Editing an antibody Fv against PqqD

The target is pyrroloquinoline quinone biosynthesis protein PqqD from Actinomycetes: MNTGHRVPRRVLGVRVRRVSGDLVIGIDTDALELTDVARLIYESADGRNRVADIVDIVAAAYDADPAEVSVDVREFLDDLAGRGVVEWAVEEPFR

The starting Fv, with VH and VL each numbered sequentially: VH: QVQLVQSGAEVKKPGASVKVSCKASGYTFKLSEVNWMRQAPGQGLEWMGWIKVHDSKTTYADKFQGRVTFTLDTSISTAYMELSRLRSDDTAVYYCARPRLIGVNSGHALDIWGQGTLVTVSS VL: DVVMTQSPLSLPVTLGQPASISCRSSQSLLSEGGNTRLHWYLQKPGQSPQLLIYLVSNRASGVPDRFSGSGSGTDFTLKISRVEAEDVGVYYCMQRLEEPYTFGQGTKLEIK

The two are predicted to dock like this:
Amino acid sequence: MNTGHRVPRRVLGVRVRRVSGDLVIGIDTDALELTDVARLIYESADGRNRVADIVDIVAAAYDADPAEVSVDVREFLDDLAGRGVVEWAVEEPFR
Amino acid sequence: QVQLVQSGAEVKKPGASVKVSCKASGYTFKLSEVNWMRQAPGQGLEWMGWIKVHDSKTTYADKFQGRVTFTLDTSISTAYMELSRLRSDDTAVYYCARPRLIGVNSGHALDIWGQGTLVTVSS
Amino acid sequence: DVVMTQSPLSLPVTLGQPASISCRSSQSLLSEGGNTRLHWYLQKPGQSPQLLIYLVSNRASGVPDRFSGSGSGTDFTLKISRVEAEDVGVYYCMQRLEEPYTFGQGTKLEIK
């Protein structure tokens, strides 16, 4: 199934800070460190970019093939959503 | 599937050079970093350095500075490690490995390793 | 350089019994981001190393829950609740906080 049309957004109220080029997200007692491409993907999840748009952003930044990058971006966004730091726009027509 | 496949075993004489290849598949090579380690027979692991694929930035452990060179051929998703002026104590299995490309926290751990390349340096 | 010291270096264990491996670092492995950059690897006979535990206590994908890691600062422990035949090999702790990244000497786990 092609999920390039989904729109991810960062969950509000999550604690986020910058540390030495990393992004650190606090979840309960844990800290998630996001570096490089992971940070870029998280920051691009603004509630307006579709997954396909984020793929293009990453591909341009790393001079990489969007088709190859697409798998990595989708897997990571699913991981962030499972951790409660990213959410998907309403999947039903009525929002 | 994600894997790193290395070139075959080599036998070299002291003073020669060796070039080990590490071909990546199943993930986006240009987003990645390749680390090199070695393991002398019956001994532990030693980190040699890393290279970032998209900009070719490298770091070499001081012990190997001046003798080791990391290079890339992105057209075939392959990293190379060349070690020059070989000595008998360079006999080891050489490994390439990557950290998880995209992931929370796990980007600091080497999660996929090549099968290793035995380099034997003998008179 | 950060020195990583493992004990014991040789660990014979009876099948089904617990095992415990200690790793000590010469300095704190706590990053500014609040994570402790200590990892555990298993090298089975004739194989390359495989990741077991990352950031002290997180099991890598596919690693059985009989493996657990703990510790903080400079003292770390890998535990196997019930040793199985497939657990034989050499266990390494690794720090990835400061370059050069360094490994412990290894702990060889054997079935006695």

Every structure and outcome here comes from a prediction, and no binding was measured.

1. What does VH P99→A + VL R37→H do? The modelled interaction gets stronger, and this mutant replaces the start as the reference, the design on which the next edits are made and judged. VL R37 forms salt bridges with target D22 and E33, whereas histidine only grazes E33. VH 99 has no stable target contact in either form, so the contacts do not explain the gain.

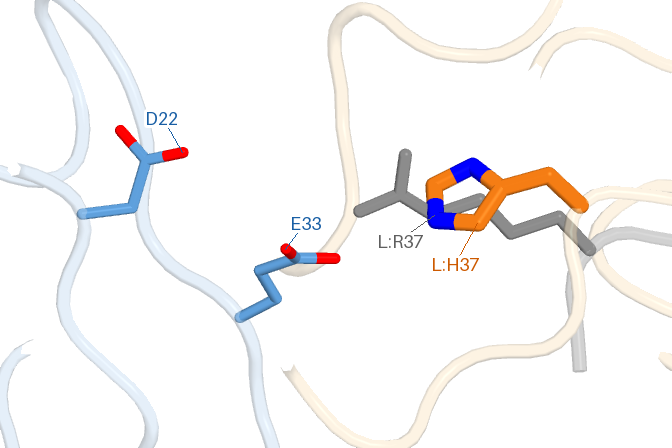
VL R37→H near target D22 and E33, with the old side chain gray, the new one orange and target residues blue. Throughout, dashed lines are the polar contacts of just the one model drawn; the description keeps to bonds found in a majority of the models.

2. How does VH T28→Y + K52→Y + G103→V + S106→Y fare? It is a much poorer predicted binder. VH 28 trades hydrogen bonds to target D72 and the E68 backbone for packing against A64, E68 and V69, while the VH 52 salt bridge to target D36 becomes a hydrogen bond. These acidic sites may prefer small polar or positive partners to aromatic rings.

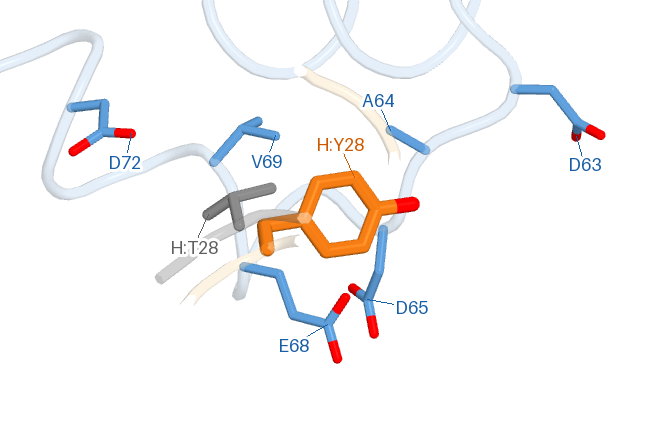
VH T28→Y beside target A64, E68, V69 and D72.

3. What comes of VH V34→I + VL G33→I? The pair is predicted to be deleterious. VL I33 rests against target V19, V24 and E33, which glycine only brushed, and VH 34 makes no lasting contact either way. The added packing does not account for the loss, and neither edit can be blamed alone.

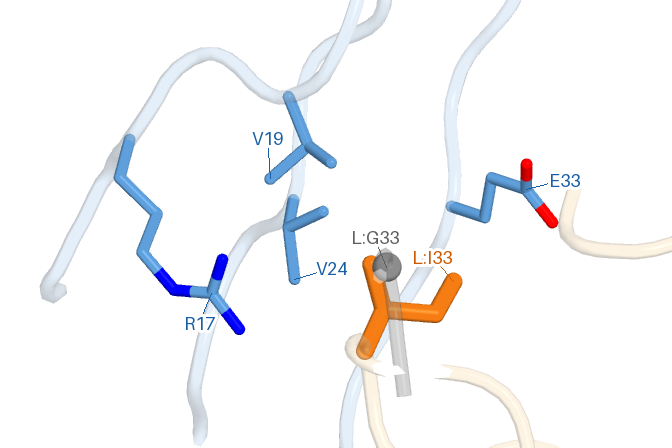
VL G33→I among target R17, V19, V24 and E33.

4. What about VH S56→G + VL S31→Q + VL G33→I + VL G34→S? This mutant is favored by the calculation and becomes the reference. VL I33 now lies against target strand residues R17 and V19, and VL S34 lightly meets target V24 and E33. VH G56 and VL Q31 hold no steady contact. Elsewhere, VH L101 and VH N105 gain hydrogen bonds to the target backbone, though VH T28 and VL N35 lose bonds to the target. Since VL G33→I also appears in mutant 3, the accompanying edits probably decide the difference.

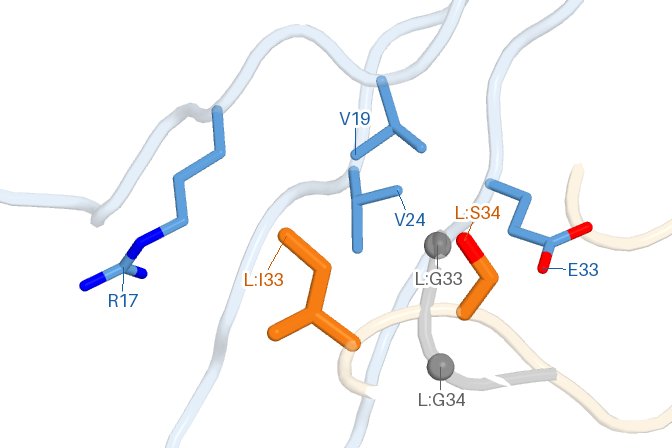
VL G33→I + G34→S near target R17, V19, V24 and E33, with the old binder laid onto the new pose.

5. How does VH F29→Q + VL S34→G compare? It is predicted to diminish binding. VH 29 loses a faint contact with target E68, and VL 34 skims the same residues as before. VH K30 stops packing against target D63, but other contacts appear, leaving no clear explanation. The phenylalanine may help support its own loop.

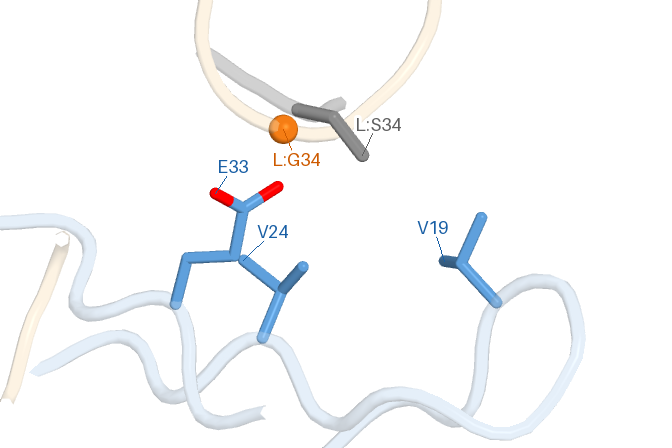
VL S34→G beside target V19, V24 and E33.

6. What happens with VH H54→I + VH R100→K + VL I33→V + VL H37→R? The modelled interaction gets far weaker. VH 54 still meets target Y62, VH 100 remains without a partner, and VL V33 keeps target R17 while exchanging V19 for V24. VL R37 recovers its salt bridges to target D22 and E33, but VH K30 loses its bridge to target D63, which may matter more.

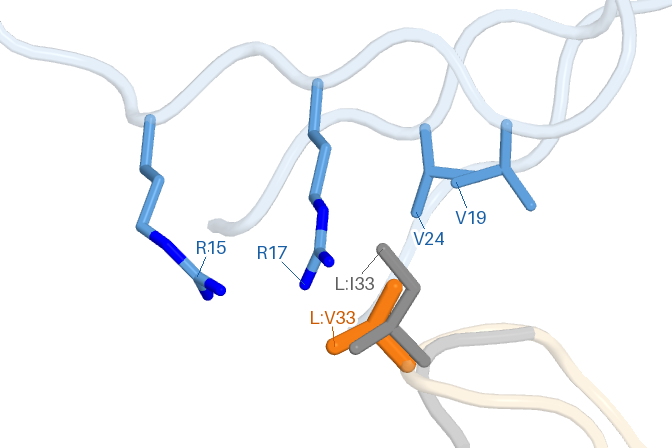
VL I33→V with target R15, R17, V19 and V24.

7. What is the effect of VH G103→I + V104→Q? The calculation disfavors it. VH V104 sits against target L32, L34, F76 and R83, and glutamine keeps only the last two. VH I103 makes just glancing contacts, and VH L101 loses its backbone hydrogen bond to target V37. A polar amide probably suits the leucine-lined patch less well than valine.

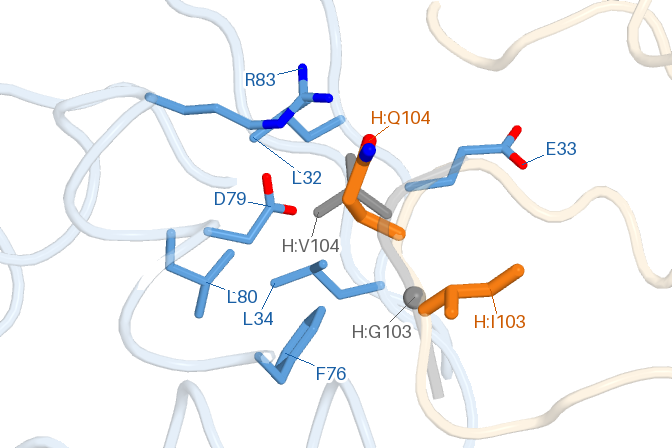
VH G103→I + V104→Q near target L32, L34, F76 and R83.

8. How does VH T28→R + VH H54→L + VH H108→L + VL N35→Y turn out? It is predicted to be strongly deleterious. VH R28 gains a salt bridge to target D72, and VH L54 and VL Y35 add packing. However, hydrogen bonds from VH 108 to target D36 and from VL 35 to target E33 disappear, as does the hold of VH K30 on target D63. These polar losses plausibly outweigh the gains.

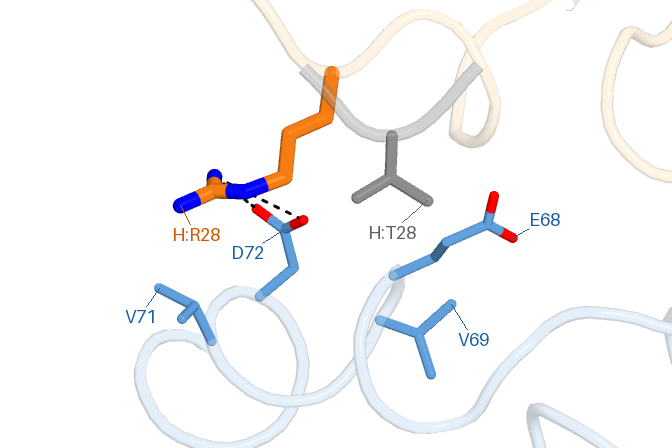
VH T28→R beside target E68, V69, V71 and D72.

9. What follows from VH L31→W + VH H54→W + VH V104→F + VL N35→A? This is a far poorer predicted binder. In the reference, VH L31 and VH H54 both lean on target Y62, VH V104 occupies the patch around target F76, and VL N35 engages target E33. The mutant cannot be placed reliably, so its contacts are unknown. The larger rings may crowd a closely fitted surface.

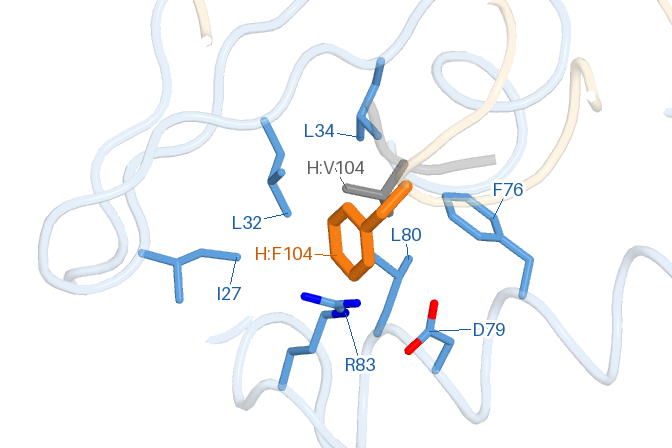
VH V104→F with target L32, L34, F76, L80 and R83.

10. What does VH K52→L + VH H108→L + VL N35→K + VL E99→P change? The modelled interaction gets weaker. VL K35 finds a salt bridge with target D30, and VL 99 still has no stable contact. Neither leucine engages the target, so target D36 loses both a salt bridge and a hydrogen bond, a likely cost for a charged group at an interface.

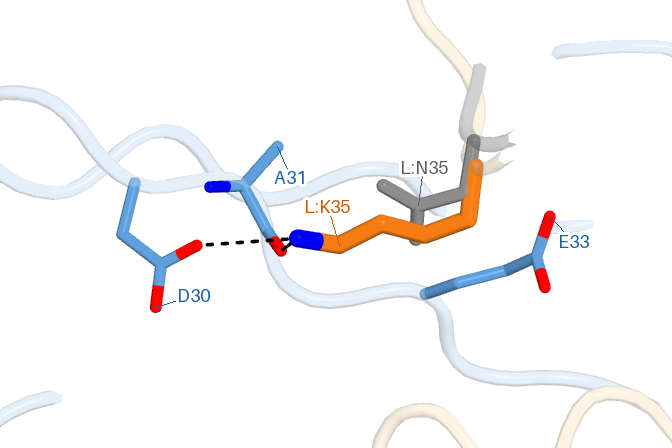
VL N35→K near target D30, A31 and E33.

11. How does VH K30→N + L31→I + G103→S + V104→I do? It is disfavored by the calculation. VH I104 extends its packing to target D79 and L80, while VH S103 remains marginal. VH N30 bonds to the target backbone but lacks the charge to pair with D63, and VH I31 no longer reaches target D72. The extra packing apparently fails to compensate.

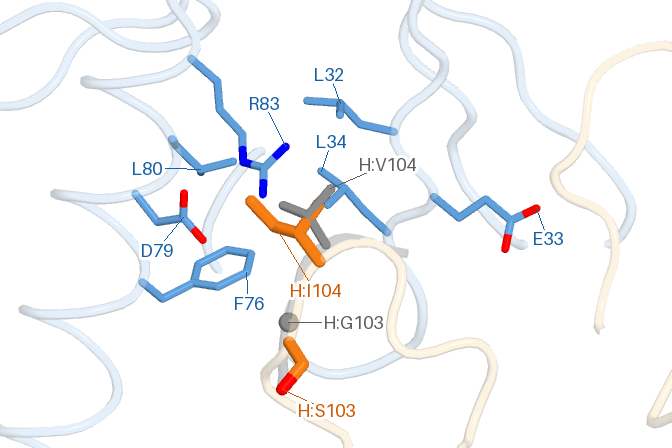
VH G103→S + V104→I among target L32, L34, F76, D79, L80 and R83.

12. What results from VH Y27→N + T28→Y + I102→V + V104→N? It is predicted to diminish binding sharply. VH N27 packs against target E68, and VH V102 keeps the partners that isoleucine had. VH Y28 gives up the hydrogen bond to target D72, and VH N104 leaves the hydrophobic patch, merely brushing target D79 and R83. As in mutant 7, polarity at VH 104 is a plausible cause, though not an isolated one.

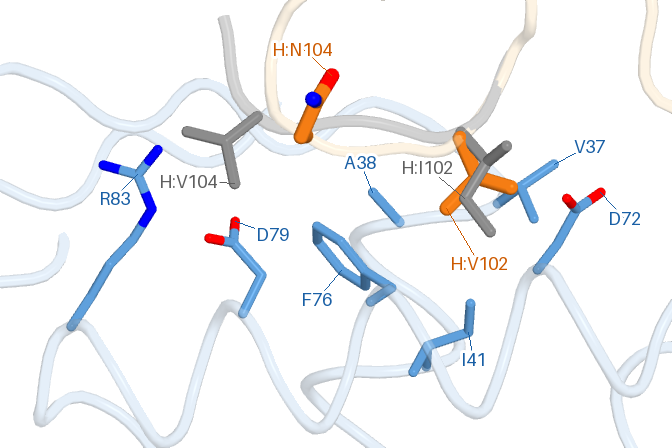
VH I102→V + V104→N near target V37, I41, D72, F76, D79 and R83.

13. Where does VH K52→L + VH L101→K + VH H108→E + VL S34→G lead? To a poorer predicted binder. VH K101 forms a salt bridge with target D36 but loses the backbone bond to V37, while VH 52 and VH 108 both release target D36. VL 34 keeps its faint contacts. Moving the positive charge seems not to replace the earlier arrangement, and glutamate may be unwelcome near this acidic surface.

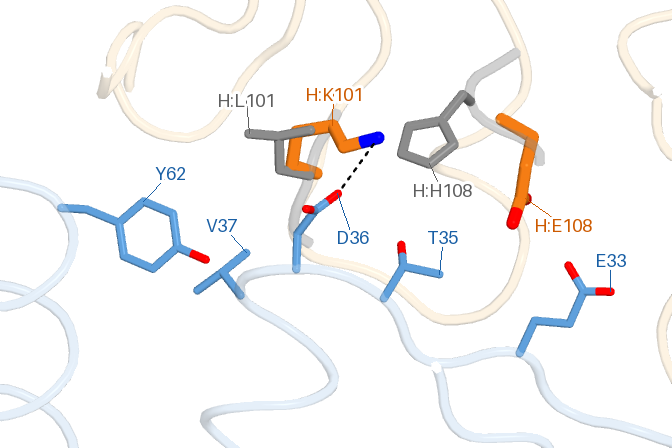
VH L101→K + H108→E beside target E33, T35, D36, V37 and Y62.

14. And VH K30→T + VH L101→K + VL Q31→S + VL I33→G? The calculation strongly disfavors this set. VH T30 loses the bonds to target D63, VH K101 only skims target D36 and V37, and VL G33 gives up packing against target R17 and V19. VL S31 gains a hydrogen bond to target E33, probably too little to offset losses spread across the interface.

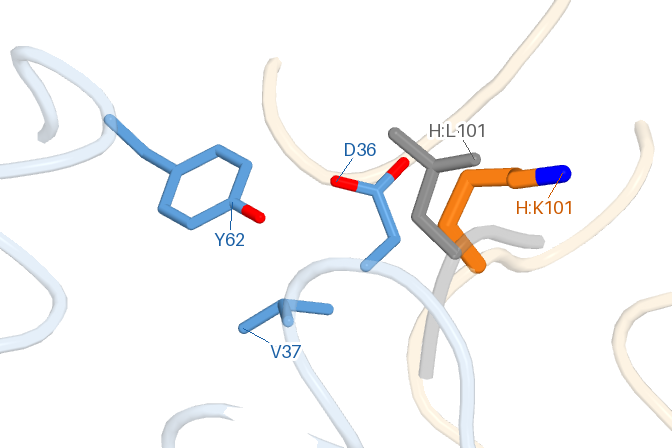
VH L101→K near target D36, V37 and Y62.

15. How does VH S106→A + VH H108→G + VH A109→L + VL R96→I fare? It is predicted to boost binding and becomes the reference. None of the new residues contacts the target steadily, and VH 108 gives up target T35 and D36, although VH K52 still pairs with D36. VL N35 gains a hydrogen bond to target E33, while VH L101 loses its bond to target V37. The contacts do not readily explain the gain, which may reflect how the binder's loops fit together.

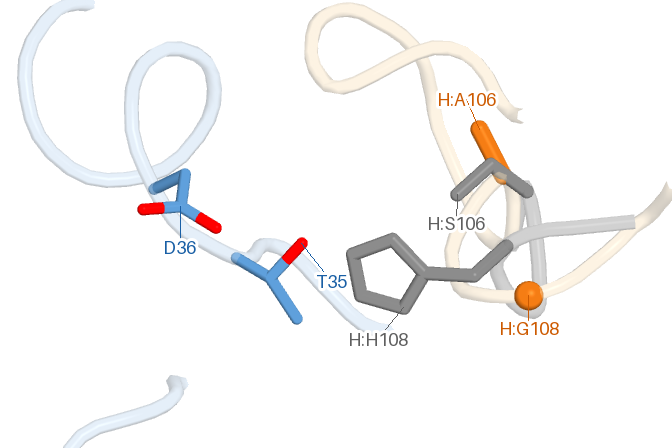
VH S106→A + H108→G beside target T35 and D36.

Mutant 15 is the best design overall, a far better predicted binder than the start, with a confidently modelled interface. It carries the edits of mutants 1, 4 and 15: VH: QVQLVQSGAEVKKPGASVKVSCKASGYTFKLSEVNWMRQAPGQGLEWMGWIKVHDGKTTYADKFQGRVTFTLDTSISTAYMELSRLRSDDTAVYYCARARLIGVNAGGLLDIWGQGTLVTVSS VL: DVVMTQSPLSLPVTLGQPASISCRSSQSLLQEISNTHLHWYLQKPGQSPQLLIYLVSNRASGVPDRFSGSGSGTDFTLKISRVEAEDVGVYYCMQILEEPYTFGQGTKLEIK

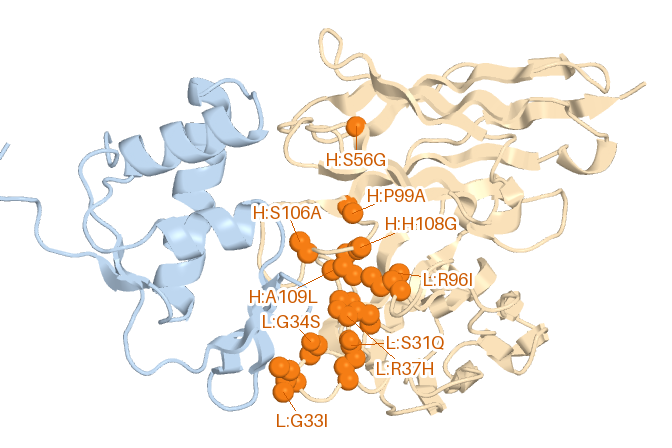
The final complex, with the target pale blue, the binder pale orange and side chains that differ from the start as orange spheres.

Because the edits always come in groups, preferences at single positions are inferences. The predictions favor a core of medium-sized aliphatic side chains: VH I102 against target V37, I41 and F76, VH V104 against target L32, L34 and F76, and VH L31 against target V37 and Y62. VH H54 and VH L101 add packing on target Y62 and D36, respectively.

Around that core, they favor lysines at VH 30 and VH 52 for target D63 and D36, and a small hydrogen-bonding residue, VH T28, for target D72. Along the target's strands, polar VH N105, VL N35 and VL H37 supply hydrogen bonds around target E33, while nonpolar VL I33 covers target R17 and V19.

The predictions disfavor sets that make VH 104 polar, enlarge VH 28, load the core with large rings or remove either lysine. Added contacts alone are a poor guide: favored mutants give up the salt bridges of VL R37 and the hydrogen bond of VH H108, and each also changes residues with no steady target contact.